# Binder variants against LolA

The target is the outer membrane lipoprotein carrier protein LolA.

Target sequence: MRFFWMFLCLTTLLFAKIDHFKTIQSDFTQKVTNDQNKTITYEGMFYATNDKKALWIYEKPVAKKIYFNNTHVLIIEPELEQAIITTLDNTPNIAQLLQDAKEIAPNKYVTKFMDTTYTIFAHKESIDKVVYRDKLDNAVEISFSNQTTNLFLDEELFRAEIPRGYDVVRE

Starting minibinder sequence: MKRLSFKEREQQLMEKFKEALKEQGITGLEPDDPEFLDMFIHARSGLPYSPEDLFELYAKITSQ

Structure prediction before any mutation:
Amino acid sequence: MRFFWMFLCLTTLLFAKIDHFKTIQSDFTQKVTNDQNKTITYEGMFYATNDKKALWIYEKPVAKKIYFNNTHVLIIEPELEQAIITTLDNTPNIAQLLQDAKEIAPNKYVTKFMDTTYTIFAHKESIDKVVYRDKLDNAVEISFSNQTTNLFLDEELFRAEIPRGYDVVRE
Amino acid sequence: MKRLSFKEREQQLMEKFKEALKEQGITGLEPDDPEFLDMFIHARSGLPYSPEDLFELYAKITSQ
């Protein structure tokens, strides 16, 4: 009886890392530097669940909302009155990147997806920064602030509604 | 009541984006510049951590 308990405790301790949030919400700043050394800064809000739903609300410089779930991506572009629906089967959400990440130094994690390496700086229940170089040779840095984990998030938040009259593009 | 065409809305957004670039210290780019267009398409529908796939999709659907 006691031997079984000790084995379970050891196993639990070996796997307790970055993956303990049920929900997360945060402000973010995204800096994208192109190969001409020009940097654009984006600002917005980020929400995610451990069951692979995510919402990114970009406010500057262009308004957009990006809804992720297990099967599709929906992009709402209000200033164009357009919605884009696509099945990017090979595009991870943030929960997948975190679940597959391996700690290489204190609070520094690495994960790969589709030949892209993501460096994630995080501690306990907080994501600090995600850094990667994309296939267009842009340097990307996403920094998070004012972060809250395990807050109740209404399921309605993740339910995308396309406003009436929008052009809908499917791929 | 007259709704602007998609091209008219896109042109207005390009001018807004050009002003936003100036506010961030990026000047001298015009909407017909390939570098401007790449930045603009990324700003519209680039994904936060997988931008290439949607950029390629967007180029396809806008080229007719």

All structures here are predicted, and every change in binding is a computational model's assessment of them, not a measurement.

## 1. L47→S

The first step puts serine in place of binder L47, a loop residue resting against target I66 and L88. Predicted binding is essentially unchanged, so the starting design remains the parent, the best design so far and the basis for the next edit.

Serine only grazes target Y58, I66, F68 and Y132, and the hydrogen bonds from binder H42 to target Y42 and from the binder P48 backbone to target Y132 disappear. The contacts do not explain why these losses are tolerated.

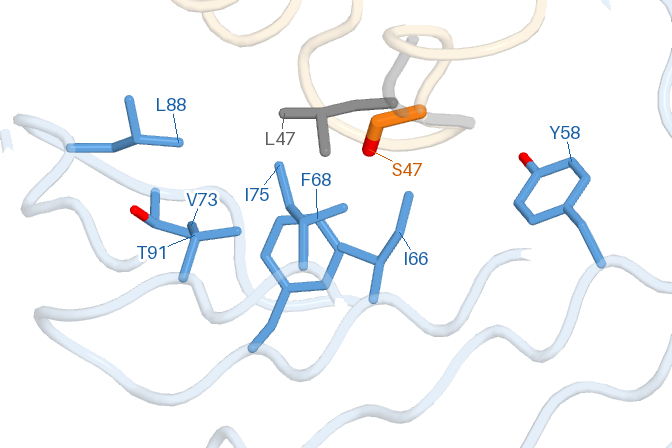
L47→S near target I66, F68 and L88, with the old side chain in gray, the new one in orange and target residues in blue. In every panel, a dashed line is a polar contact in that particular model; the text counts only contacts that most of the models share.

## 2. E10→L

Binder E10, in helix 1, makes only glancing contact with target L80 and is changed to leucine. The variant underperforms the parent in silico and is set aside.

Leucine settles against target L80, but the binder shifts, separating its L29 from target K38 and losing hydrogen bonds to target Y42 and Y132. The added hydrophobic contact probably fails to repay these losses.

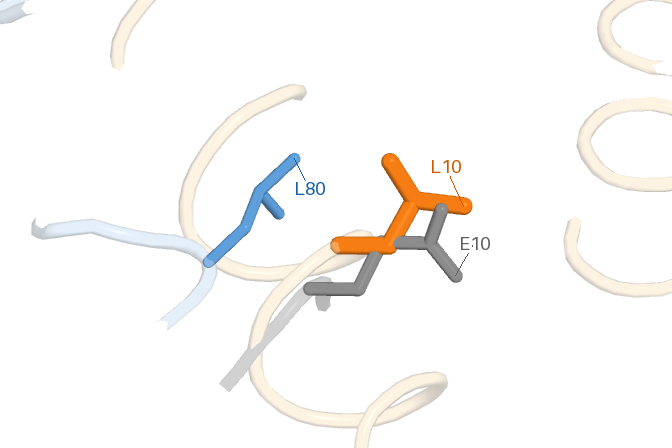
E10→L beside target L80.

## 3. R44→G

In helix 2, binder R44 forms a salt bridge with target E77 and leans on target L80. Replacing it with glycine is predicted to impair binding, and the parent stands.

Glycine makes a backbone hydrogen bond to target Y58, while the binder moves and its Y49 leaves target W56. Loss of the charge pair is a likely cause, and glycine may also loosen the helix.

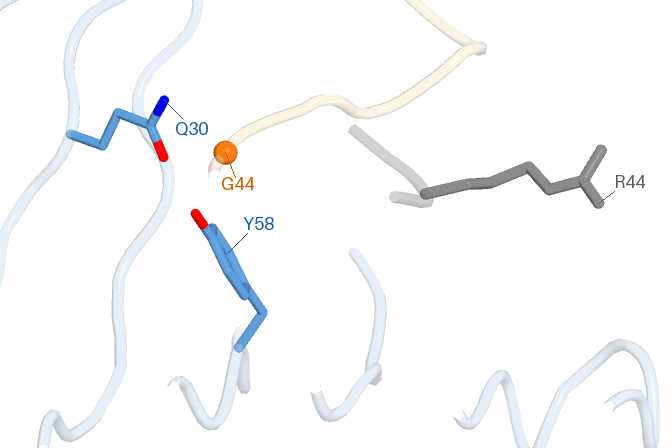
R44→G with target Q30 and Y58, the old binder overlaid on the new pose.

## 4. R9→Y

Tyrosine replaces binder R9 in helix 1. The arginine lies against target L80 and E81, hydrogen-bonds to the L80 backbone and pairs with target D167. This variant falls far below the parent in silico and is dropped.

The model cannot place it reliably, so its contacts are unknown. A rigid, neutral ring presumably cannot reproduce the charge and reach of arginine at this acidic patch.

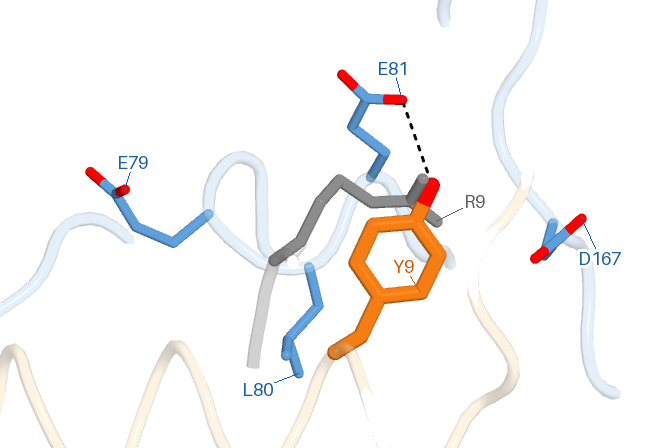
R9→Y among target E79, L80, E81 and D167.

## 5. F17→H

Binder F17, further along helix 1, covers target P61 and V62. Histidine at this position is predicted to impair binding severely, so phenylalanine stays.

No dependable bound arrangement emerges. The smaller, more polar ring is probably a poor match for the nonpolar surface of proline and valine, suggesting that aromatic character alone is insufficient.

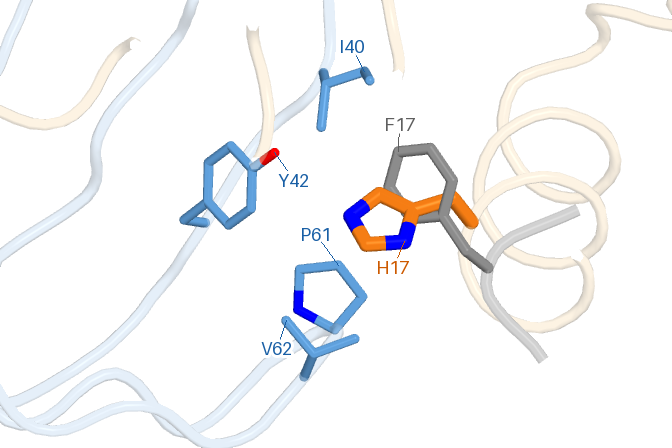
F17→H near target I40, Y42, P61 and V62.

## 6. Y49→F

Binder loop residue Y49 sits among target W56, L97, Y118 and Y132, with a backbone hydrogen bond to Y118. Changing it to phenylalanine removes only the hydroxyl. The variant outperforms the parent in silico and becomes the new parent.

The ring keeps its contact with target W56 and now meets target V130 and I142. Without a hydroxyl that needs water or a hydrogen-bond partner, it likely fits more easily among these hydrophobic strand residues.

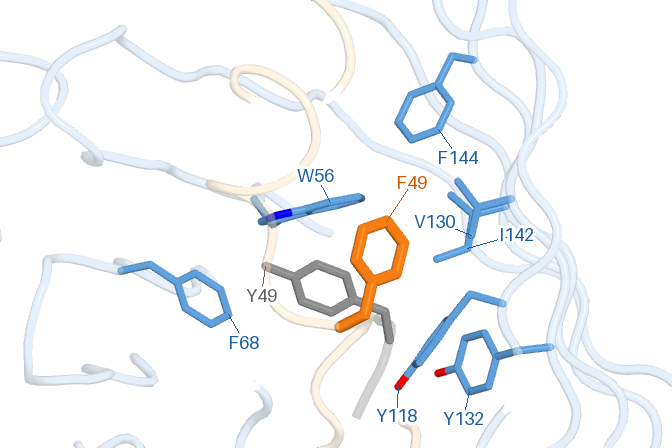
Y49→F amid target W56, Y118, V130, Y132 and I142.

## 7. Y58→M

This step substitutes methionine for binder Y58, a helix 3 residue with no consistent target contact in the parent. The edit is predicted to impair binding and is not kept.

Methionine reaches target I24, S126 and I127, but binder F49 loses contact with target W56, and hydrogen bonds to target E77 and Y132 vanish. The new contacts may come at the expense of the seating of the preceding binder loop.

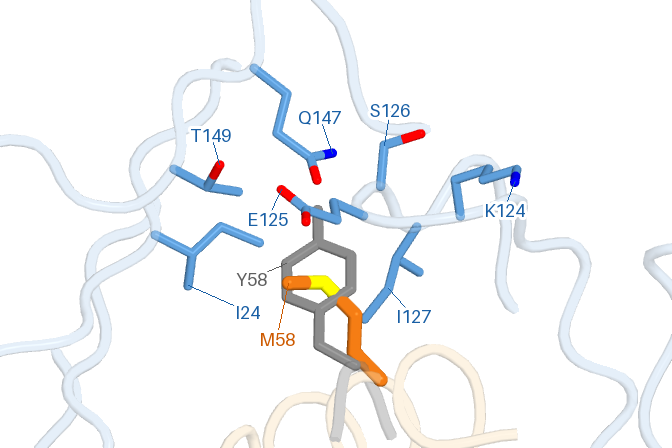
Binder Y58→M near target I24, S126 and I127.

## 8. L57→M

Binder L57, also in helix 3 and without a lasting target partner in this parent, becomes methionine. The two designs perform about equally in silico, so leucine is retained.

Methionine brushes target I75 and E171, and the binder loop gains contacts with target V73, Y132 and K135. These bring no evident benefit, and the two similarly sized nonpolar residues appear interchangeable here.

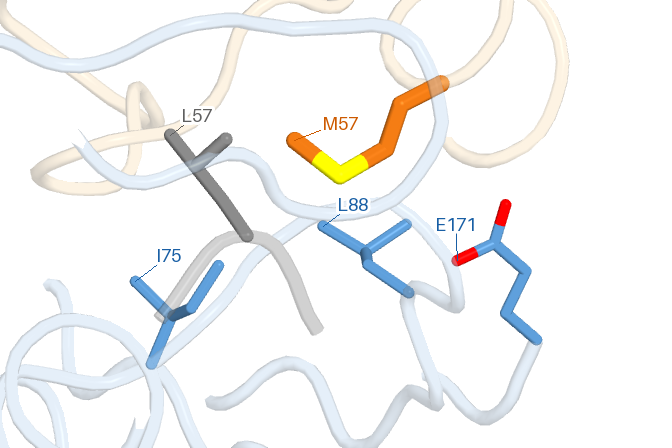
L57→M with target I75, L88 and E171, the old binder overlaid on the new pose.

## 9. F55→L

Leucine replaces binder F55, a helix 3 residue that holds no persistent contact with the target in the parent. Predicted binding stays about level, and the edit is not carried forward.

Leucine likewise finds no regular target partner. The aromatic ring seems dispensable when another sizeable hydrophobic side chain takes its place.

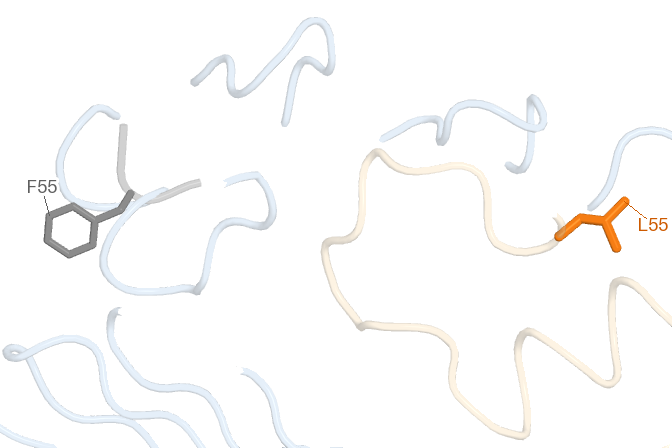
F55→L, with the old binder overlaid on the new pose and no target residue near enough to draw.

## 10. I61→L

Binder I61, late in helix 3, does not consistently engage the target. Exchanging it for its isomer leucine has no clear effect on computed binding, leaving the parent in place.

Leucine rests on target I84 and V169, and the loop gains the same contacts as in step 8. Side-chain branching seems to matter little here, and added contacts alone do not guarantee a better prediction.

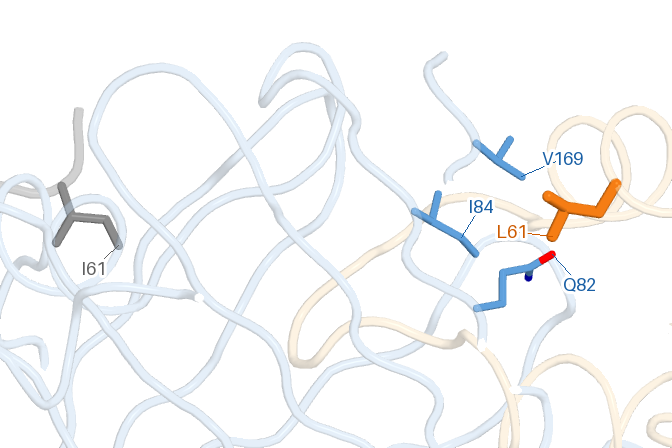
I61→L with target Q82, I84 and V169, the old binder overlaid on the new pose.

## 11. F55→S

Binder F55, still without a stable target contact, is now changed to serine. The variant underperforms the parent by a wide margin in silico and is discarded.

Its placement on the target is too uncertain for contacts to explain the result. Since leucine is tolerated and small, polar serine is not, hydrophobic bulk here may support the binder's own fold.

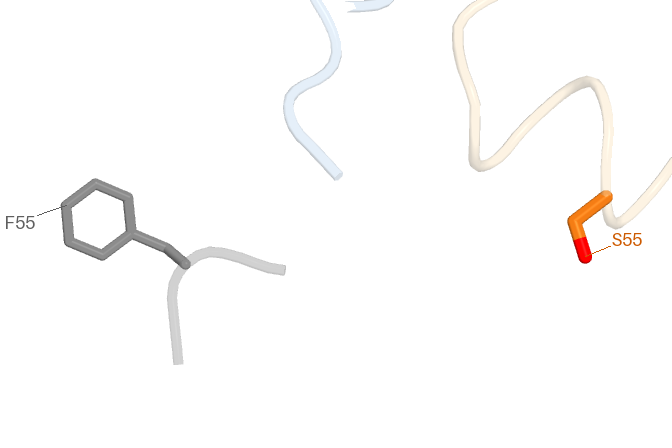
F55→S, with the old binder overlaid on the new pose and no target residue within drawing range.

## 12. K60→G

Glycine replaces binder K60 in helix 3, where the lysine has no regular partner on the target. The edit is neutral in silico, and the parent keeps its lysine.

Glycine also stays clear of lasting contact. In the binder loop, backbone hydrogen bonding to target Y132 passes from P48 to F49 and S50. The lysine side chain apparently contributes little in this parent.

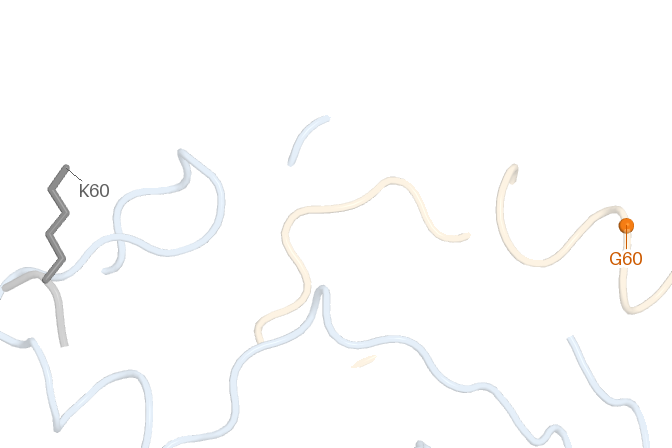
K60→G, with the old binder overlaid on the new pose and no target residue close enough to show.

## 13. F49→E

Binder F49 nestles against target W56, V130 and I142. Glutamate in its place is predicted to impair binding, so phenylalanine is retained.

Glutamate instead contacts and hydrogen-bonds to target Y118 and Y132, the latter through its backbone. These polar interactions probably cannot offset the lost ring packing and the cost of bringing a charge into a largely hydrophobic pocket.

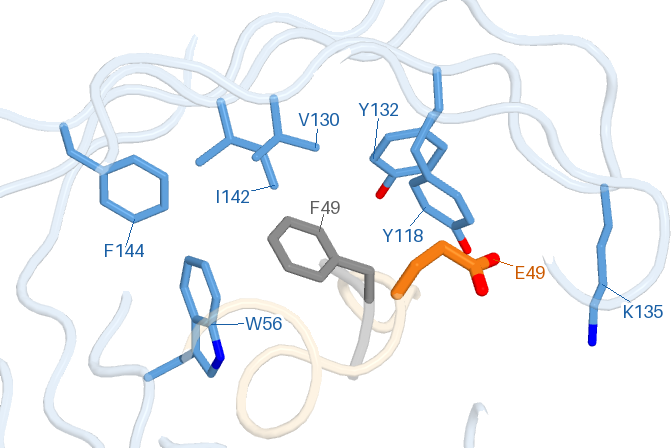
F49→E amid target W56, Y118, V130, Y132 and I142.

## 14. L47→S

The edit from step 1 is applied to the parent carrying F49, in which binder L47 lies against target I66 and I75. Here the variant underperforms in silico and is not adopted.

Serine merely skims target Y58, K64, I66, F68 and Y132, and binder H42 loses its hold on target Y42. The contrast with step 1 suggests that the value of leucine's hydrophobic contact depends on how nearby residue 49 seats the loop.

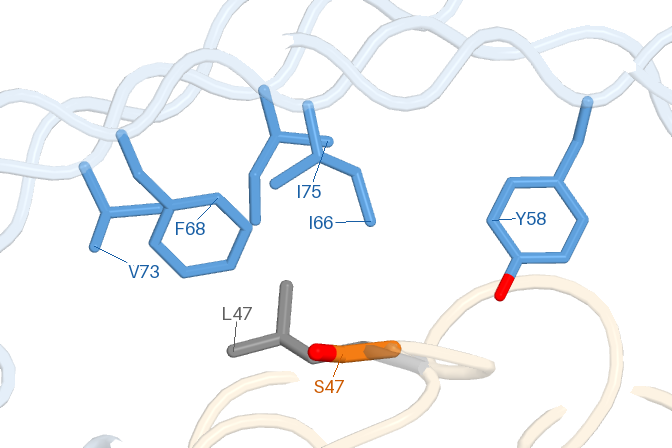
L47→S near target Y58, I66, F68, V73 and I75.

## 15. L54→P

Proline replaces binder L54, which sits near the beginning of helix 3 and has no sustained target contact. The edit is predicted to improve binding, and this variant becomes the parent.

Proline itself only brushes target L136. Elsewhere, binder A20 meets target P61, binder M39 takes over from F17 and I26 against target I40, and the binder R44 backbone hydrogen-bonds to target K64. The benefit is likely indirect: proline restricts the backbone, is often accommodated in a helix's first turn, and may steady the adjoining loop.

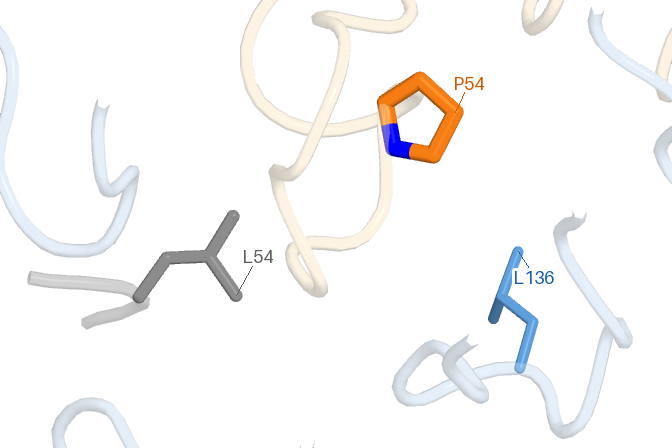
L54→P beside target L136, the old binder overlaid on the new pose.

## 16. H42→Y

Binder H42, in helix 2, lightly touches target Y42, K64, D134 and N138 in the parent. With tyrosine in its place, predicted binding is about the same, and histidine stays.

The larger ring lies against target V32 and L136 and hydrogen-bonds to target D134. The contacts do not show why this closer fit yields no gain.

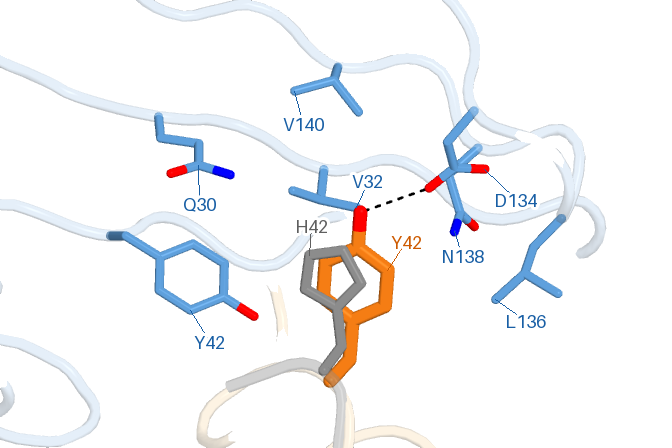
Binder H42→Y among target V32, Y42, D134 and L136.

## The best design and what LolA favors

The best design is the variant from step 15, which carries Y49→F and L54→P. It far outperforms the starting design in silico, and its interface is predicted with confidence.

Final sequence: MKRLSFKEREQQLMEKFKEALKEQGITGLEPDDPEFLDMFIHARSGLPFSPEDPFELYAKITSQ

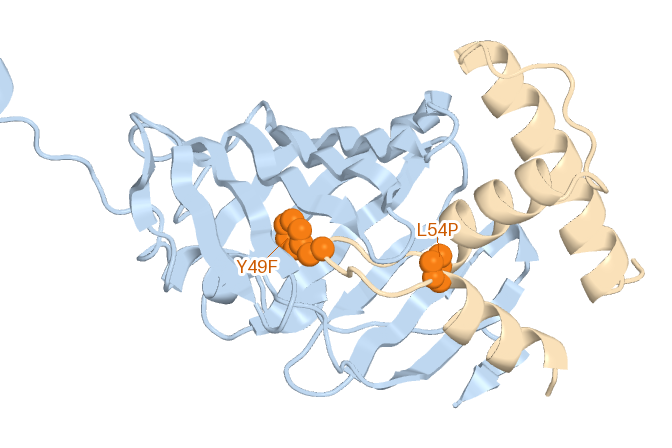
The whole final complex, with the target in pale blue, the binder in pale orange and the side chains that differ from the start as orange spheres.

The predictions favor a binder loop that presents hydrophobic side chains to LolA's strands. At binder position 49, phenylalanine is preferred to tyrosine or glutamate, and in the final design it contacts target W56, P92, I94, L97, V130 and I142. Alongside it, binder L47 is preferred to serine against target I66 and I75.

The modelled interface also relies on positive charge facing the target's acidic residues: binder R9 pairs with target D167, and binder R44 with target E77. Binder R3 and K16 form further salt bridges, although no step tests them. Binder position 17 favors a nonpolar ring over target P61 and V62.

In binder helix 3, the predictions favor proline at 54, a bulky hydrophobic residue at 55 and tyrosine over methionine at 58. Binder positions 42, 57, 60 and 61 tolerate the edits tried, without benefit. Leucine at 10, glycine at 44 and glutamate at 49 are disfavored, and the edits most to be avoided, by predicted binding, are tyrosine at 9, histidine at 17 and serine at 55.